Scientist: How does this 64-residue minibinder sit on its target, a DUF4262 domain-containing protein from Actinomycetes?

Target: MSRTAIPLTPRSGLAATIDPTMPEIASAIDRHGMHVVHIGERCDCGECTAAPLPPDQRFGYTIGLTGVGHPELMVRGLGARETAELLSRWGNTVLSGEVFDAGHLLCEGSGGPTWELVPVRRPSRTLVLAGRYYRTAGTGGLSALELIPARRPCPCEVCD

Starting binder: QLRPGDRVRYMYDIIIDPIGADEDEIEYRATMHLIRVTQNAQGNFTFQPLKREVPRFRLPKPRR

In silico complex, binder last:
Amino acid sequence: MSRTAIPLTPRSGLAATIDPTMPEIASAIDRHGMHVVHIGERCDCGECTAAPLPPDQRFGYTIGLTGVGHPELMVRGLGARETAELLSRWGNTVLSGEVFDAGHLLCEGSGGPTWELVPVRRPSRTLVLAGRYYRTAGTGGLSALELIPARRPCPCEVCD
Amino acid sequence: QLRPGDRVRYMYDIIIDPIGADEDEIEYRATMHLIRVTQNAQGNFTFQPLKREVPRFRLPKPRR
């Protein structure tokens, strides 16, 4: 079983003694209110020897929405670019002042997908870098909502 | 370098910057770093950056 902690300091290949992801995460949050990570994408660099995760085990999430008093957003099963676009769409909506909760539907409009929000049960075990970031910042209470394909049609008054 | 017993995951670290807007949409630049995350037998993680991609996309402005 994997532990929840991720070391911040790279050990080799970077010449740096600090983890480059935490400064980038902090800078993105300071500038734009959120950052996105994605786990499980395939690498095409030629150096990778381990198989990528299957598509149904890929996921991504936001870091930063806790800072405005909102759960982070998470999605499974999408590639990195699709995840970035989807989480930016709805994360930016949160940053503009909208508040989402479990059971809400997020509608992309006519012909687009509709998403339902469900709570992430153990967010510290899944959103490991968000947990790391907020622990360093002294922010308590990590929570997250997962976007899943909607099981019911979108009512118009919850769209947009 | 990988050793027997290492566990490997691939992560994109994605920085999303607004770079322009018109009446209806905002254009974003996503700076995507692919990072190999390795957990060794002692449970420690290491991070190796592998490549960088900088796609752009547009989204509707948030509702007022």

Colleague: The structures and outcomes are all computed, so every binding effect is a prediction. The binder's first strand pairs with a target strand, its Tyr10, Tyr12 and Ile14 making backbone hydrogen bonds to target Gly40, His38 and Val36. Its third strand lies along a target helix, where binder Glu53, Pro55, Phe57 and Leu59 meet the face formed by target Arg81, Glu85, Ser88 and Arg89.

Scientist: Does swapping R36K/L59F into the binder push affinity up or down?

Colleague: Far down, in the prediction. Binder Arg36 only grazes target Glu47, while Leu59 rests against target Ser88 and Arg89. The new design has no reliable pose, so contacts cannot explain the loss or assign it to either swap.

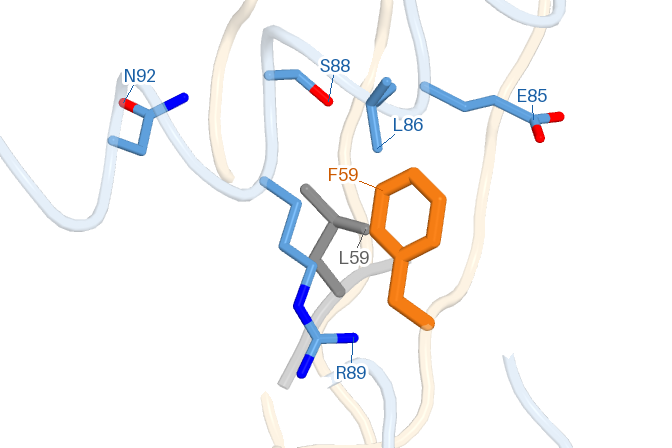
L59F near target Glu85, Ser88 and Arg89, with the old side chain gray, the new one orange and target residues blue. Only one of the repeated predictions is pictured each time, with dashes for its possible hydrogen bonds; only those that persist from model to model count as bonds in the text.

Scientist: How does Y12K affect affinity?

Colleague: Predicted affinity decreases. The lysine keeps the backbone bond to target His38 and forms a salt bridge with target Glu41, which the tyrosine only leans on. But the pose shifts, parting binder Tyr10 from target Cys43 and binder Pro55 from target Arg81. The new charge pair apparently does not compensate.

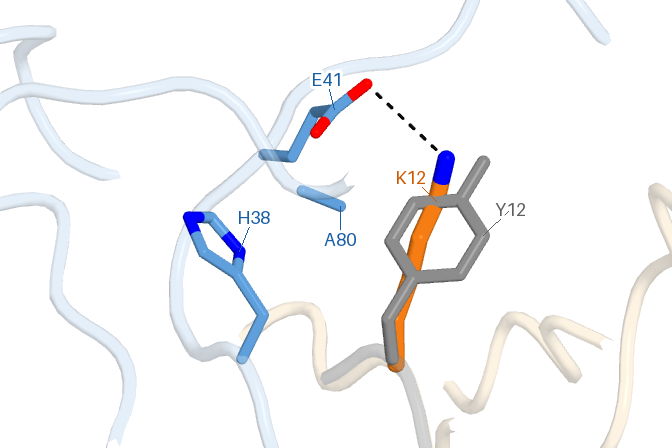
Y12K beside target His38, Glu41 and Ala80.

Scientist: I only have budget for designs that improve binding. Does F57G qualify?

Colleague: It doesn't; predicted binding falls sharply. Binder Phe57 lies against target Glu85 and Ser88, and with glycine no dependable pose emerges. Losing the ring probably removes important packing, and glycine may also loosen the strand.

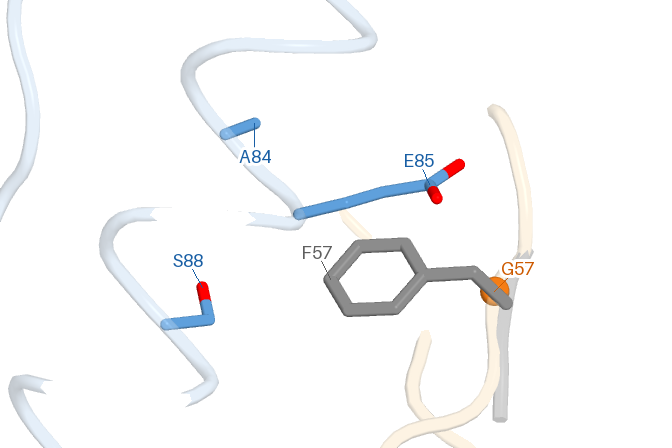
F57G laid onto the earlier design's pose, with target Ala84, Glu85 and Ser88.

Scientist: Could V8T/P55Y boost binding?

Colleague: Yes, it is predicted to, making this the best design so far. Binder Thr8 gives up valine's contact with target Ala50. Tyr55 keeps proline's contact with target Arg81 and adds a hydrogen bond to that residue's backbone. This bond may help, though the swaps are not tested separately. Both carry forward.

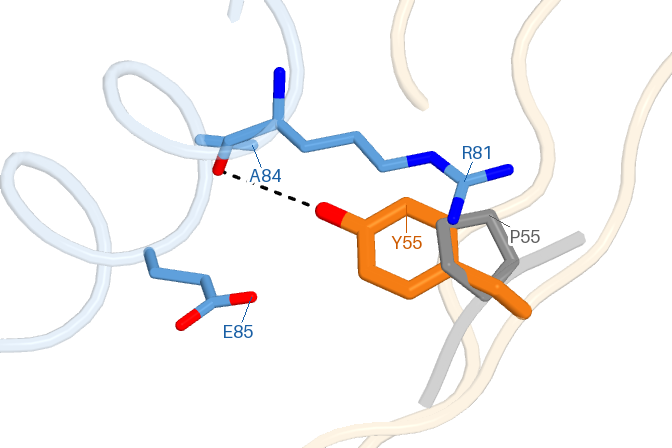
P55Y beside target Arg81, Ala84 and Glu85.

Scientist: Which way does I14Q move affinity?

Colleague: Steeply down, as modelled. In the first strand, binder Ile14 nestles among target Val36, Ala80 and Ala84. Glutamine preserves the strand pairing and bonds to the backbone of target Ala80, but loses that packing. This nonpolar patch seems poorly suited to an amide.

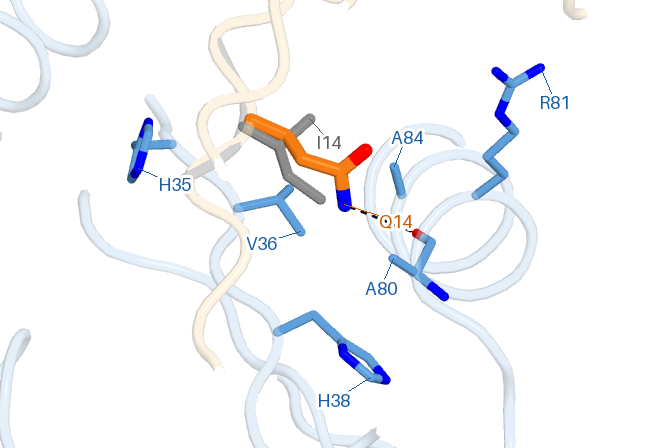
I14Q among target Val36, Ala80 and Ala84.

Scientist: Evaluate the effect of F47M on affinity.

Colleague: No discernible effect is predicted. On the third strand, binder Phe47 rests on target Pro20, whereas methionine only brushes target Asp19, Thr21 and Leu129. The ring's contact may contribute little, but Phe47 stays.

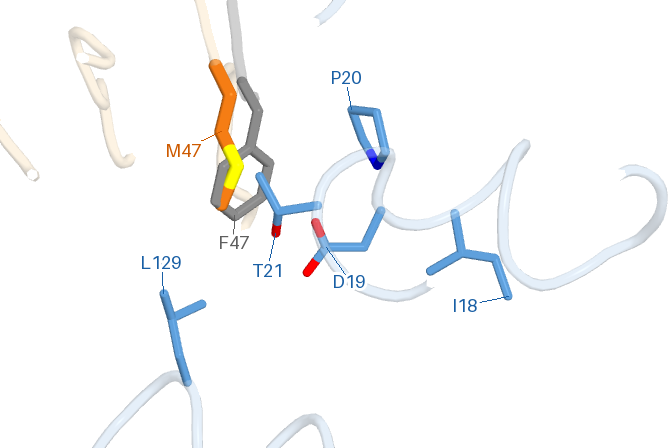
F47M near target Asp19, Pro20, Thr21 and Leu129.

Scientist: Does K51H earn a place in my budget?

Colleague: It doesn't; computed binding goes down. Binder Lys51, on the third strand, now just skims target Asp44 and Cys45, and histidine makes no lasting contact. Losing a positive charge near that aspartate may matter, although such faint contacts are thin evidence.

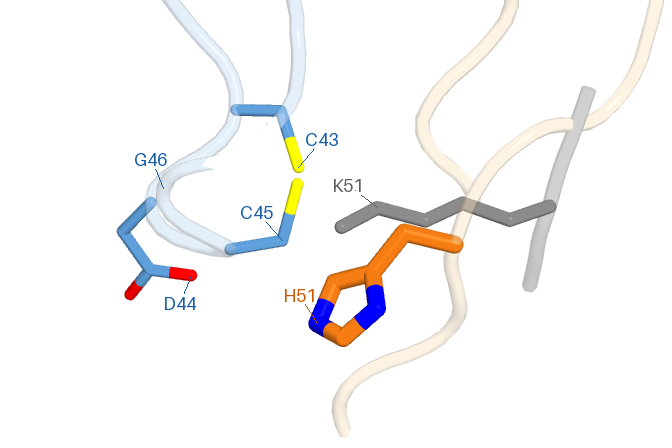
K51H near target Cys43, Asp44 and Cys45.

Scientist: Might I15Q/L34Q strengthen binding?

Colleague: No, it is expected to reduce binding. Binder position 15 trades contact with target Glu24 for target Arg31. Position 34, on the second strand, remains at the fringe near target Cys43. Both swaps make a nonpolar side chain polar, and the contacts don't reveal which is responsible.

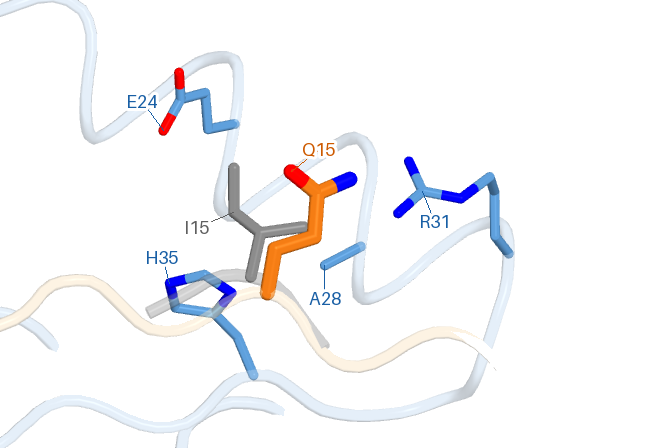
I15Q beside target Glu24, Ala28, Arg31 and His35.

Scientist: In your opinion, does E53Y/L59M send affinity up or down?

Colleague: Down by a lot, according to the prediction. Binder Glu53 forms a salt bridge with target Arg81, which tyrosine exchanges for a hydrogen bond to target Asp44. Met59 keeps leucine's contact with target Arg89 but not Ser88. The lost bridge is a plausible cause, though either swap could contribute.

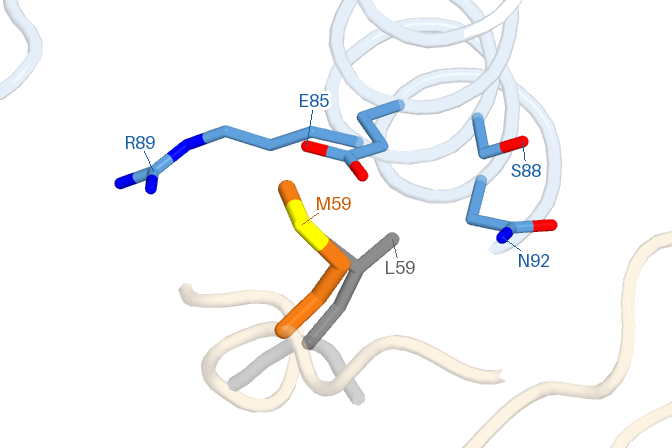
L59M beside target Ser88, Arg89 and Asn92.

Scientist: What does Y10R/P18Y do to affinity?

Colleague: Modelled affinity decreases greatly. Binder Arg10 retains the backbone bond to target Gly40, but lies against target Cys43 instead of Glu41 and Arg42. At the strand's other end, Tyr18 hardly reaches target His32, where proline sits closely. Packing may suffer at both ends, but I can't apportion the loss.

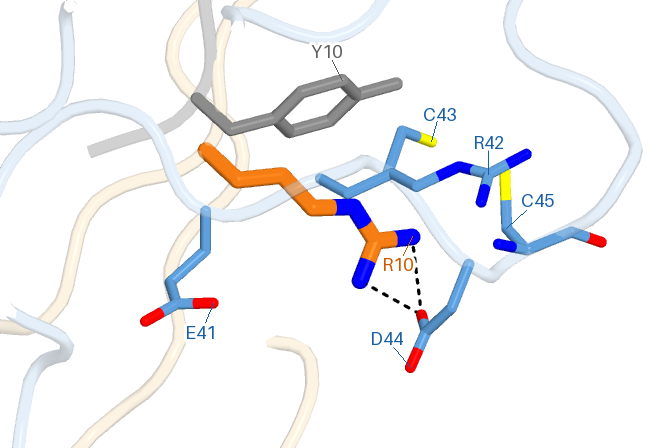
Y10R near target Glu41, Arg42 and Cys43.

Scientist: If I pay only for better binding, does F47A/F57K qualify?

Colleague: It doesn't; predicted binding drops heavily, and no pose is trustworthy. The swaps remove the binder rings that cover target Pro20 and target Glu85 and Ser88. Given the result for F57G, I suspect position 57, though alanine at 47 may also hurt.

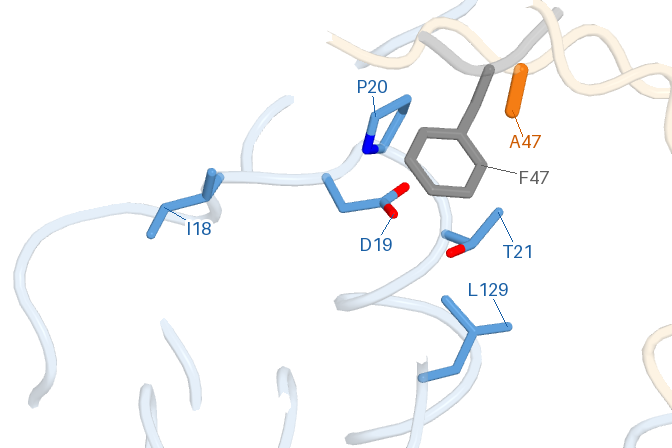
F47A near target Asp19, Pro20 and Thr21.

Scientist: Could L59F/R63Y tighten binding?

Colleague: No, much weaker binding is predicted. Binder Phe59 touches target Glu85 and Arg89, losing leucine's contact with target Ser88. Loop position 63 has no stable contact before or after. Both designs containing L59F fare very poorly, which suggests the ring fits badly here, although neither isolates it.

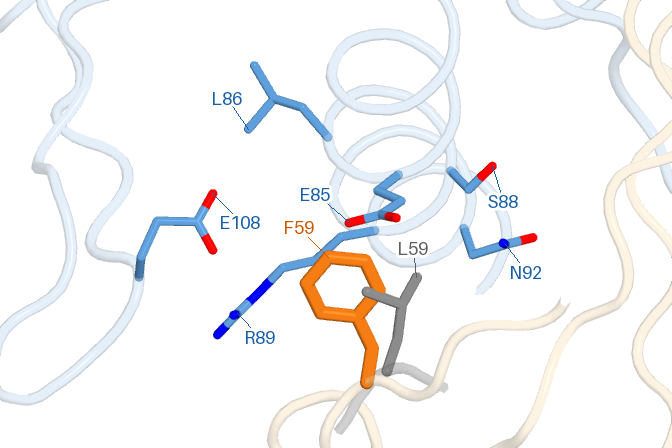
L59F beside target Glu85, Ser88 and Arg89.

Scientist: Does I15A push affinity up or down?

Colleague: Up, by the prediction, and the swap joins the best design so far. Alanine gives up isoleucine's contact with target Glu24 and only grazes target Ala28, Arg31 and His35. Nearby, binder Met11 gains contact with target Val37, while binder Asp13 settles against target His35 and no longer sits close to the like charge of target Glu24. The smaller side chain may let its neighbours seat better.

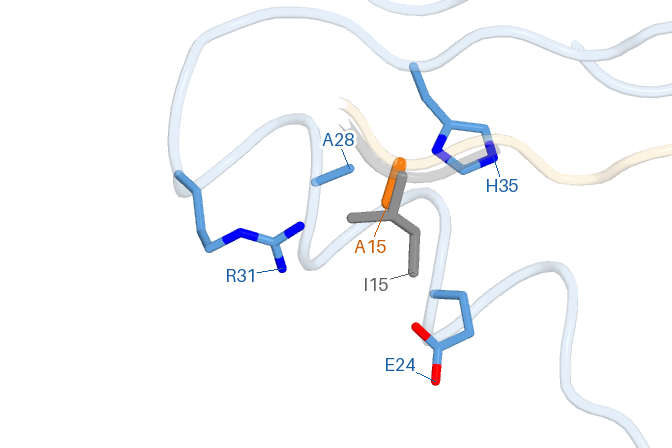
I15A beside target Glu24, Ala28, Arg31 and His35.

Scientist: Assess the effect of D13L/L59Q on affinity.

Colleague: Predicted affinity increases, so both swaps carry forward in the best design so far. Binder Leu13 loses aspartate's hydrogen bond to target His35 but fits against target Thr21, Glu24 and His35, with no negative charge near that glutamate. Gln59 keeps leucine's contact with target Arg89 and adds hydrogen bonds to target Ser88 and the backbones of Glu85 and Arg89. Either the packing or the bonds could account for the gain.

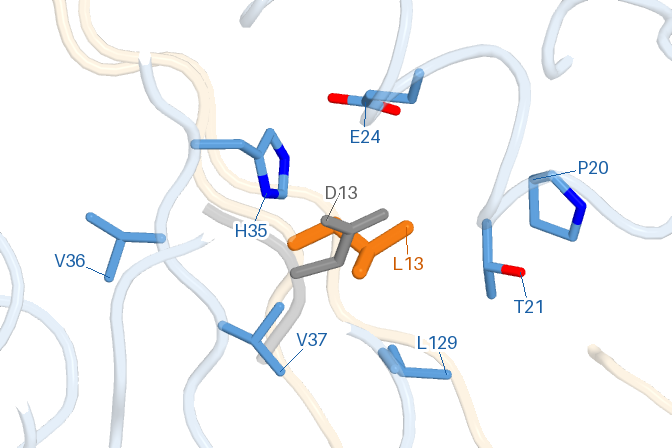
D13L among target Thr21, Glu24 and His35.

Scientist: Is Y12W worth budgeting for as an improvement?

Colleague: It isn't; computed binding is flat, so binder Tyr12 stays. Tryptophan keeps the backbone bond to target His38 and the contact with target Ala80, adding a bond to the backbone of target Glu41 without evident benefit. Taken with Y12K, this suggests an aromatic ring suits the position.

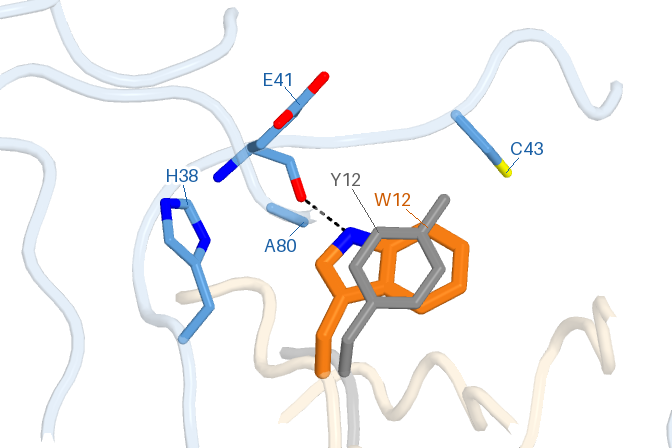
Y12W beside target His38, Glu41 and Ala80.

Scientist: Could R9Y/A15Q boost binding?

Colleague: No, binding is expected to stay level, and neither swap is kept. Binder Tyr9 rests on target Ile39 as arginine does, and Gln15, like alanine, makes only glancing contacts. Binder Ile14 loses its backbone bond to target His35 at no apparent net cost. Position 15 evidently need not be tiny, at least alongside Tyr9.

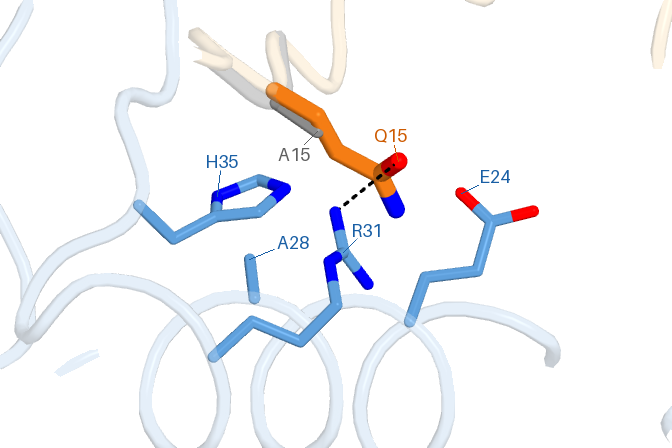
A15Q near target Glu24, Ala28, Arg31 and His35.

Scientist: Would you expect F57R to move affinity up or down?

Colleague: Down, as modelled. Arginine forms a salt bridge with target Glu85 but loses the ring's contact with target Ser88, and binder Gln59 loses its bond to the backbone of target Arg89. Covering this helix surface seems to count for more than matching its charge.

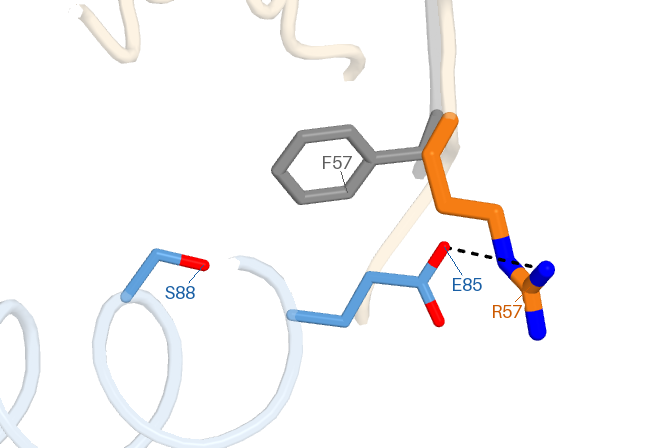
F57R beside target Glu85 and Ser88.

Scientist: Which design is best overall?

Colleague: The one carrying V8T/D13L/I15A/P55Y/L59Q, which is predicted to bind far better than the start.

Final binder: QLRPGDRTRYMYLIAIDPIGADEDEIEYRATMHLIRVTQNAQGNFTFQPLKREVYRFRQPKPRR

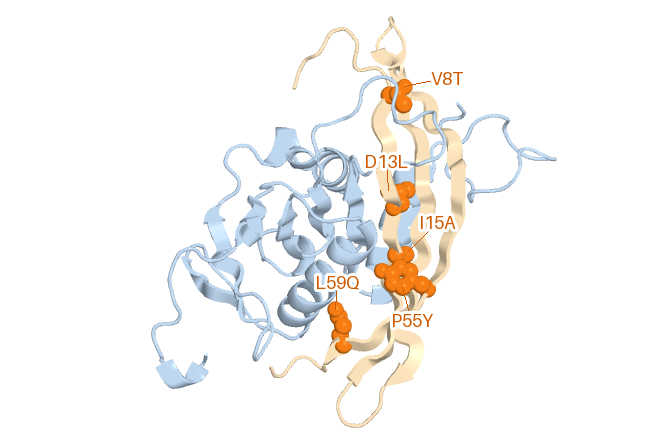
The whole final complex, with the target pale blue, the binder pale orange and side chains that differ from the start as orange spheres.

Scientist: So what does this target want from a binder?

Colleague: The predictions favor a first strand paired with the target's through binder positions 10, 12 and 14, with an aromatic side chain at 12 and nonpolar isoleucine at 14 against target Val36 and Ala84. Alanine does better than isoleucine at 15. Along the target helix they favor binder Phe57 over target Glu85 and Ser88, with binder Glu53 and Tyr55 engaging target Arg81. Uncharged Leu13 and hydrogen-bonding Gln59 in the binder are favored as a pair, just as Tyr55 is supported only together with Thr8.

They argue against glutamine at 14, histidine at 51 and removing the ring at 57. Less certainly, they argue against phenylalanine at 59, giving up the bridge at 53, or the Y10R/P18Y pair. Be wary of trading aromatic packing for a salt bridge: at both 12 and 57 the bridge forms, yet predicted binding weakens.